Side-chain replacements in a minibinder for a protein arginine phosphatase

The surface that this binder covers is mostly helical, with aromatic and aliphatic side chains set among acidic residues, arginines and a loop histidine. It belongs to a low molecular weight protein arginine phosphatase from Clostridia. The binder is a 66-residue miniprotein that meets it with its second and third helices. All structures and binding changes described here are computed, and none has been checked by measurement.

Target sequence: MKIIMVCTANTCRSPMAEVLMRDALFERKIQGVEVASAGVSAYSGSPAMYEAIETMDEYHLDLRYHVSKPLGAVWQEGSLVLCMTRSHLMAVKMMYPKADAHLLMEYAGLPGDIADPFSLGIASYRRCAADIWRAVNAIADNMMKQRS

Starting binder sequence: MISFEELVERAEEKIEEGKRLAEENPKHAPVIEKLIRLFERYKDDEEVGRPILEFAIRLVDRLAAQ

Predicted starting complex, target first:
């Protein structure tokens, strides 16, 4: 099983979502799940924004090795795609009409989008990370219930 | 899910354990000092603080298990 976290550039939100989802699965000893992240308008090879790195350092998760990827570079048929916003979800469906793609918060049973923190300061990244954290833990809990 | 007030109490107790670990093994002092600053900064902010305090507790538990 592969989960792909998607935002625009793969430098702000989806890199945090990737490491947070991977941690949530690891903490629950859920195996057989690969986690990746990508952007619908990403260049290859860009680092995560320093605010994303700093925010994940507060969670003791390391984003320093992250490199951005376009969605096509990580695409695998049958992947679960979790999008930060409805605009990202629409873009994914245009690229891959048969994709198993959802809004991250909605898939977790929570309201809203993950707002773009770009240029809004570290506090906006921290709010995004906390929202993502809640969503990925709810998803991982549901995966445990389905496997029991 | 425990209340945030309970989480803050658990994190405070865990940080005291971390201080003792850093006395026994000084290589842990920098990370424990970071955890103290994070606790003081976020103990009154449930939205952002809850995950940060959860991760702090886990980190001290991992250090204690080494």
């Amino acid at each position: 099983m592969k989960i792909i976290m998607v935002c625009t550039a793969n430098t702000c939100r989806s890199p945090m979502a990737e490491v947070l989802m991977r941690d949530a699965l690891f903490e629950r000893k859920i195996q057989g799940v690969e986690v990746a992240s990508a952007g619908v308008s990403a260049y290859s090879g860009s680092p995560a924004m320093y605010e994303a790195i700093e925010t994940m350092d507060e969670y003791h998760l390391d984003l320093r090795y992250h490199v951005s990827k376009p969605l096509g570079a990580v695409w695998q048929e049958g992947s679960l795609v979790l999008c930060m916003t409805r605009s990202h979800l629409m873009a994914v469906k245009m690229m891959y009409p048969k994709a198993d793609a959802h809004l991250l918060m909605e898939y977790a049973g929570l309201p809203g989008d993950i707002a773009d923190p770009f240029s809004l300061g570290i506090a906006s990244y921290r709010r995004c990370a906390a929202d993502i954290w809640r969503a990925v833990n709810a998803i991982a809990d549901n995966m445990m219930k389905q496997r029991s | 899910m425990i209340s945030f007030e309970e989480l803050v109490e658990r994190a405070e107790e865990k940080i005291e354990e971390g201080k003792r670990l850093a006395e026994e093994n000084p290589k842990h002092a920098p990370v424990i000092e970071k955890l103290i600053r994070l606790f003081e900064r976020y103990k009154d902010d449930e939205e952002v603080g809850r995950p940060i305090l959860e991760f702090a507790i886990r980190l001290v538990d991992r250090l204690a298990a080494q």

In the starting model, binder helix 3 lays P51, I52 and F55 against a patch formed by target Y59, L61, A130 and W133, while its R58 and R62 reach the acidic site at target D23 and E27. Helix 2 brings K34, L38, R41 and Y42 alongside target D57, E58 and R126. Each candidate is made from the best design so far and compared with it.

1. On this prediction, Y42F would make binding much weaker. In helix 2 of the starting binder, Y42 rests against target R126 and forms a hydrogen bond with it. Phenylalanine keeps the ring but lacks the hydroxyl, and the candidate has no reliably modelled position on the target. The missing hydrogen bond is a tempting explanation, but there are no dependable new contacts against which to test it. The starting design is kept.

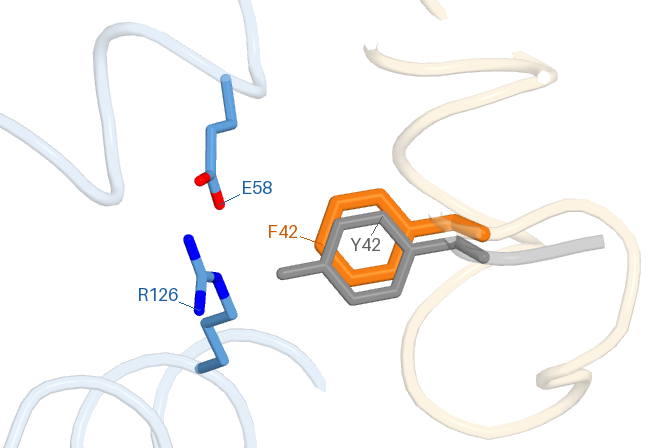
Y42F is shown near target E58 and R126, with the old side chain in gray, the new one in orange and target residues in blue. These views use one predicted model apiece and draw its polar contacts as dashes; only those that persist from model to model count as bonds in the text.

2. With R58K, the binder is predicted to hold the target far less firmly. Binder R58, in helix 3, forms salt bridges with target D23 and E27 and also lies against E27. Lysine carries the same charge but makes no lasting contact, and the backbone hydrogen bond between binder E47 and target R134 disappears too. Arginine's longer reach and broad guanidinium group probably suit these carboxylates better than a single amino group does. The replacement is dropped.

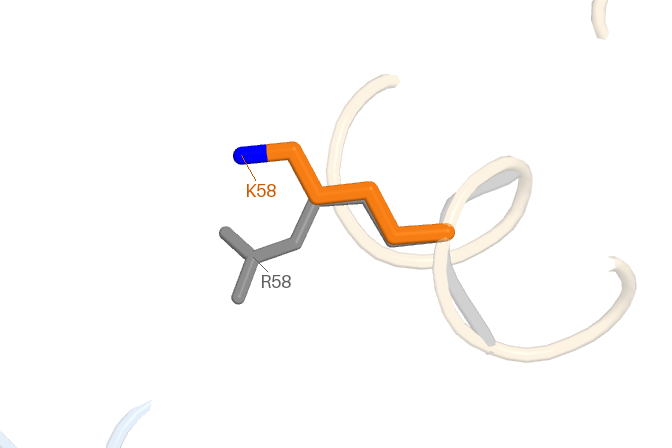
R58K is shown with the old binder laid onto the new pose, with no target residue near enough to be drawn.

3. The next candidate carries R58N and is modelled as a much looser binder than the best design so far. Asparagine is neutral and short, so it cannot reproduce the salt bridges from R58 to target D23 and E27. The model finds no trustworthy arrangement for the complex. Taken with the lysine result, this suggests that the position needs both positive charge and reach, and R58 stays.

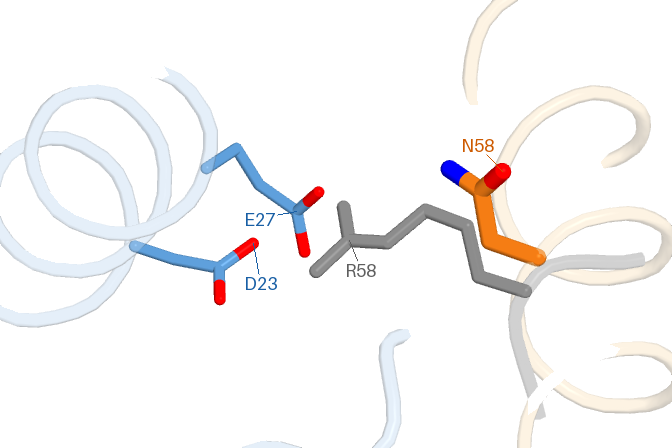
R58N is shown beside target D23 and E27.

4. Once P51I is introduced, the binder is expected to bind far more weakly. P51, in helix 3, nestles against target Y59, A130 and W133, whereas the isoleucine candidate cannot be placed with any certainty. Proline's compact ring is well suited to lying against aromatic side chains. A larger, branched residue may fit poorly or alter the local backbone, even though it is hydrophobic. Proline is retained.

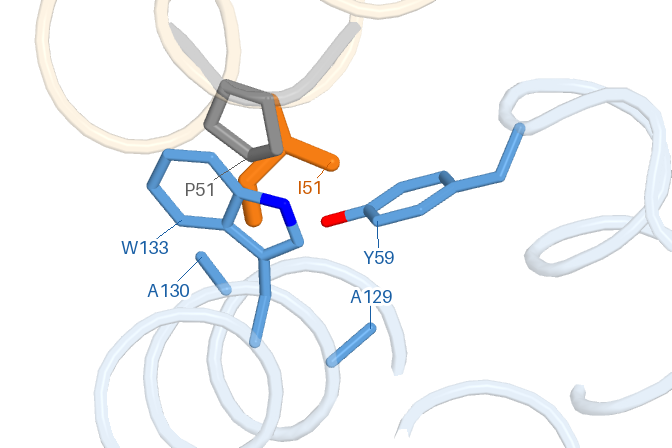
P51I is shown with the variant laid onto the earlier design's pose, among target Y59, A129, A130 and W133.

5. The computed result for E47K is weaker binding to the target. Binder E47, in helix 3, leans on target R127 and sits near the like charge of D131. Lysine turns that apparent repulsion into a salt bridge and preserves the backbone hydrogen bond with target R134, while binder R41 gains a salt bridge to target E58. However, the packing against R127 is gone, and binder F55 loses contact with target W133. The lost packing may outweigh the new ion pairs, which often contribute little when exposed to water. E47 remains.

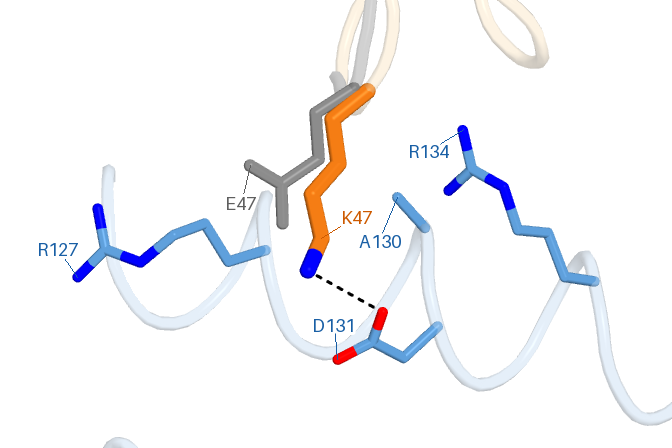
E47K is shown with target R127, A130, D131 and R134.

6. L38K would, by this prediction, weaken binding. L38, in helix 2, lies against target E58. Lysine instead forms hydrogen bonds to the backbone of E58 and to target H60, while binder K34 loses its hydrogen bond to the backbone of target D57. One possible reading is that the new bonds do not repay the cost of confining a flexible, charged side chain at the interface. The candidate is set aside.

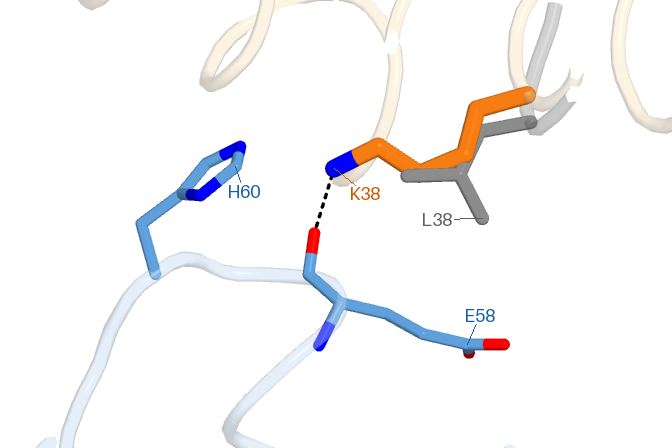
L38K is shown next to target E58 and H60.

7. With Y42L, the modelled binder holds the target less firmly. Tyrosine's hydrogen bond and packing with target R126 both vanish, and leucine finds no steady partner. A new salt bridge between binder R41 and target E58 does not appear to compensate. A flat ring can lie along an arginine side chain in a way that leucine cannot, although the Y42F result shows that a ring is not sufficient in this design. The starting sequence is still the best design so far.

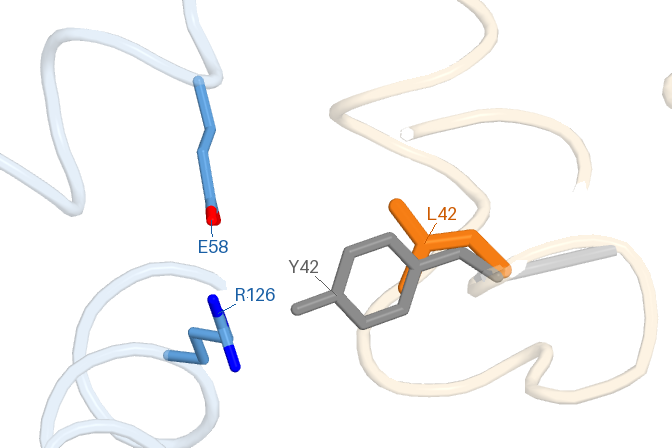
Y42L is shown with target E58 and R126.

8. The replacement under evaluation is L38N, and the candidate is predicted to bind about as tightly as the best design so far. Where leucine rests on target E58, asparagine only grazes it. Binder K34 again loses its hydrogen bond to the backbone of target D57, so that loss alone is unlikely to explain the L38K result. Position 38 seems to tolerate a neutral side chain of modest size, but with no gain the replacement is not adopted.

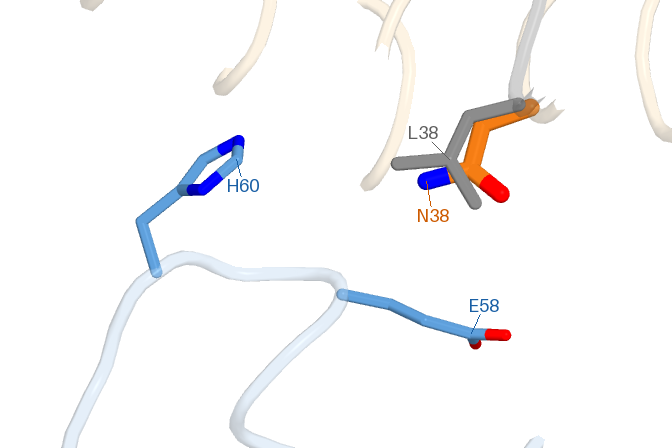
L38N is shown beside target E58 and H60.

9. Once R41K is introduced, the design becomes a tighter binder in the prediction. Binder R41, in helix 2, lies close to the positive charge of target R126, and K41 does too, so the contacts do not explain the gain. The smaller charged group of lysine may be easier to accommodate beside an arginine, but this is conjecture. R41K is carried forward into the best design so far.

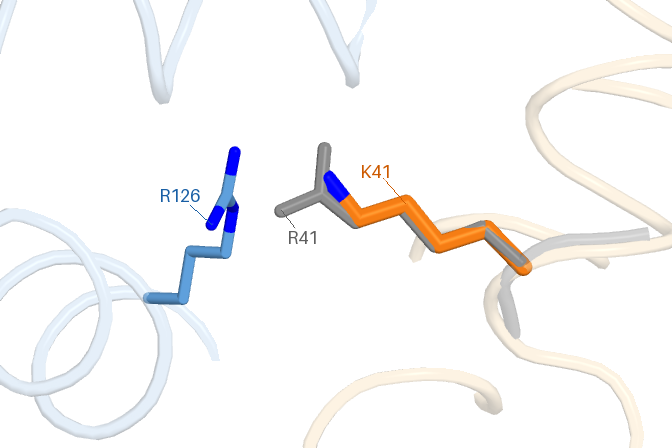
R41K is shown near target R126.

10. For E47D, computed binding is essentially unaltered. The shorter aspartate gives up glutamate's packing against target R127 and gains a salt bridge with target R134. It keeps the backbone hydrogen bond with R134 and remains near the negative charge of target D131. The gain and loss plausibly cancel, and the R41K design continues with E47.

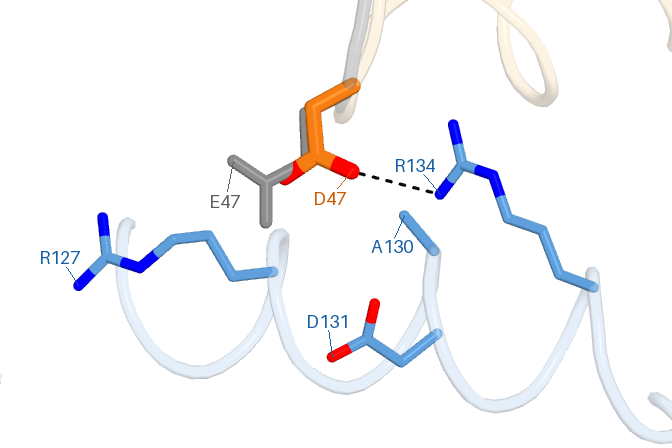
E47D is shown among target R127, A130, D131 and R134.

11. On this prediction, L59K would greatly weaken binding. L59, in helix 3, presents a nonpolar surface to H60 in a loop of the target. With lysine there, no dependable bound arrangement emerges. Leucine probably suits the histidine ring better than a charged side chain that prefers to stay hydrated. L59 is kept.

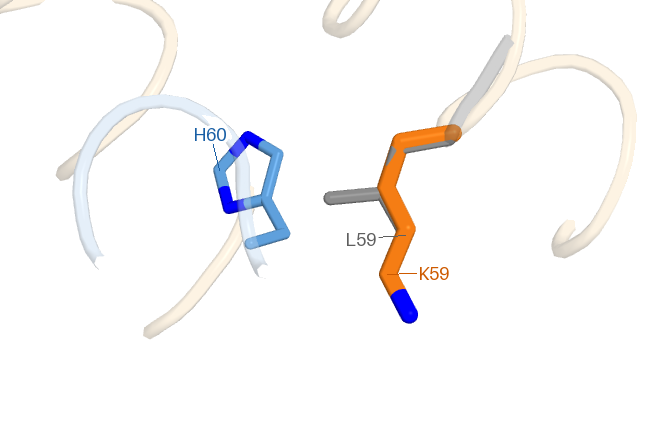
L59K is shown by target H60, with the variant laid onto the earlier design's pose.

12. With R58K, now made in the design carrying K41, the binder is expected to hold the target less firmly. This time lysine keeps the salt bridge to target D23 and still touches E27, but it lacks arginine's salt bridge to E27. Elsewhere, binder L35 meets target H60, binder F55 meets target L20 and binder R62 pairs with target D23, while binder V48 parts from target R127. The added contacts do not rescue the candidate, which supports the inference that arginine is valuable for engaging D23 and E27 together. R58 stays.

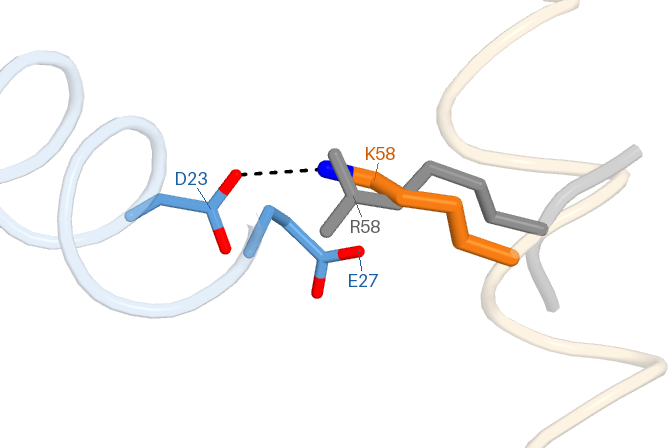
R58K is shown with target D23 and E27.

13. The candidate with K34H is predicted to be a far looser binder than the best design so far. In that design K34, in helix 2, forms a hydrogen bond to the backbone of target D57 and lies along target H60. The histidine candidate yields no credible model of the complex. A shorter, stiffer and mostly neutral side chain may be unable to reach the backbone as lysine does. The replacement is discarded.

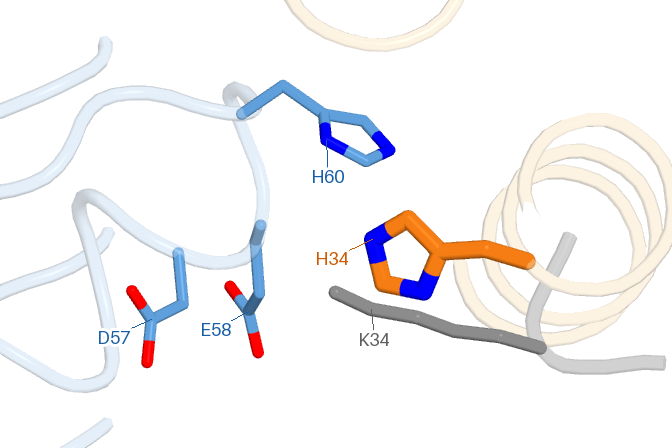
K34H is shown near target D57, E58 and H60.

14. Once I52V is introduced, predicted binding becomes much weaker. In the best design so far I52, in helix 3, sits against target Y59. Valine is also branched and hydrophobic but is one carbon smaller, and the candidate's position on the target is left uncertain. So large a response to so small a change suggests that the fit against the tyrosine depends on the full length of isoleucine. I52 is retained.

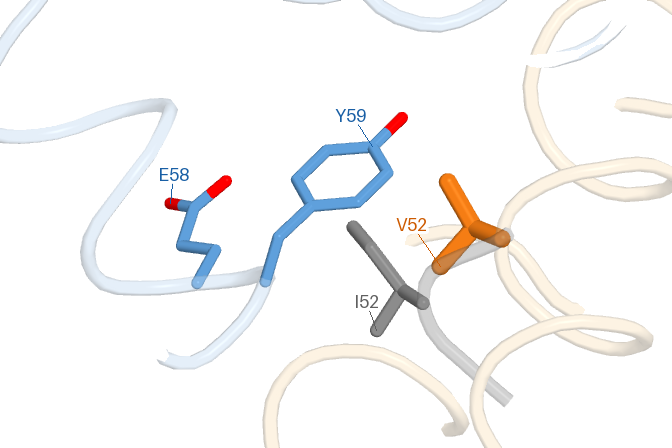
I52V is shown beside target E58 and Y59.

15. The computed result for L38F is much weaker binding. Like leucine, phenylalanine rests on target E58, and binder Y42 gains packing and a hydrogen bond with that same residue. Binder K34, however, loses both its hydrogen bond to the backbone of target D57 and its contact with target H60. The bulky ring may disturb how helix 2 sits on the target, since L38N loses the same hydrogen bond at no evident cost. Leucine stays.

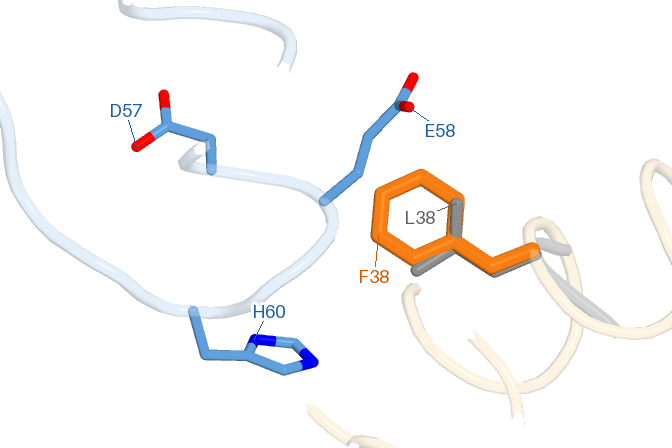
L38F is shown with target D57, E58 and H60.

16. Y42F, now made in the design carrying K41, would on this prediction make binding stronger. Phenylalanine gives up the hydrogen bond to target R126 but keeps its ring against that arginine, so the hydroxyl is not essential. This candidate differs from the first only at position 41, which shows that the predicted effect of Y42F depends on its neighbour. The contacts do not reveal why it helps beside lysine and harms beside arginine. Y42F is carried forward.

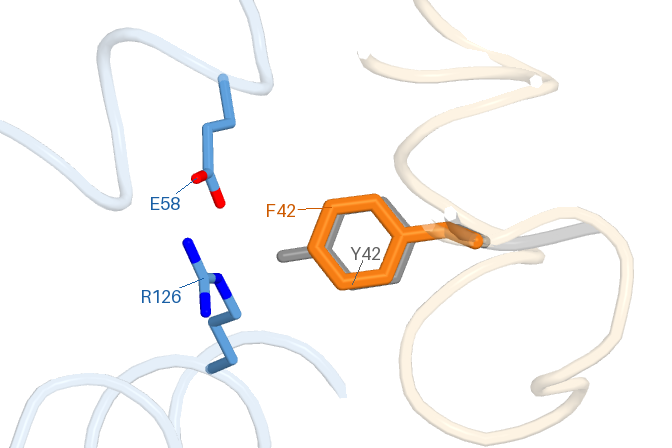
Y42F is shown beside target E58 and R126.

The best design overall is R41K+Y42F. It is predicted to bind far more tightly than the starting binder, and its interface is modelled with confidence.

Final binder sequence: MISFEELVERAEEKIEEGKRLAEENPKHAPVIEKLIRLFEKFKDDEEVGRPILEFAIRLVDRLAAQ

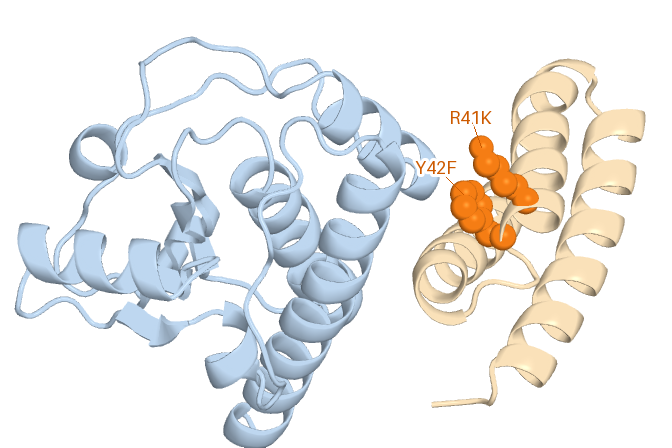
The whole final complex is shown with the target in pale blue, the binder in pale orange and the side chains of R41K+Y42F as orange spheres.

Against this target, the predictions favor a closely fitted nonpolar face on binder helix 3. It has a compact P51 against target Y59, A130 and W133, a full-length I52 against Y59, and an uncharged L59 against H60. Binder V48, R50, E54 and F55 add packing, although no replacement tests them. At target D23 and E27, arginine is preferred at binder position 58 over lysine or asparagine, with R62 also pairing with E27. Binder position 47 accepts either acidic residue but fares worse with lysine.

On helix 2, the predictions favor lysine over histidine at position 34, where the final model has K34 touching target D57 and H60 and holding D57 by a salt bridge and a backbone hydrogen bond. Position 38 suits leucine or asparagine better than lysine or phenylalanine. Beside target R126, the preferred combination is binder K41 with F42, while F42 next to R41 is to be avoided. More generally, the predictions discourage giving up established packing for a new salt bridge or hydrogen bond in the expectation of a gain, or assuming that a conservative replacement is harmless.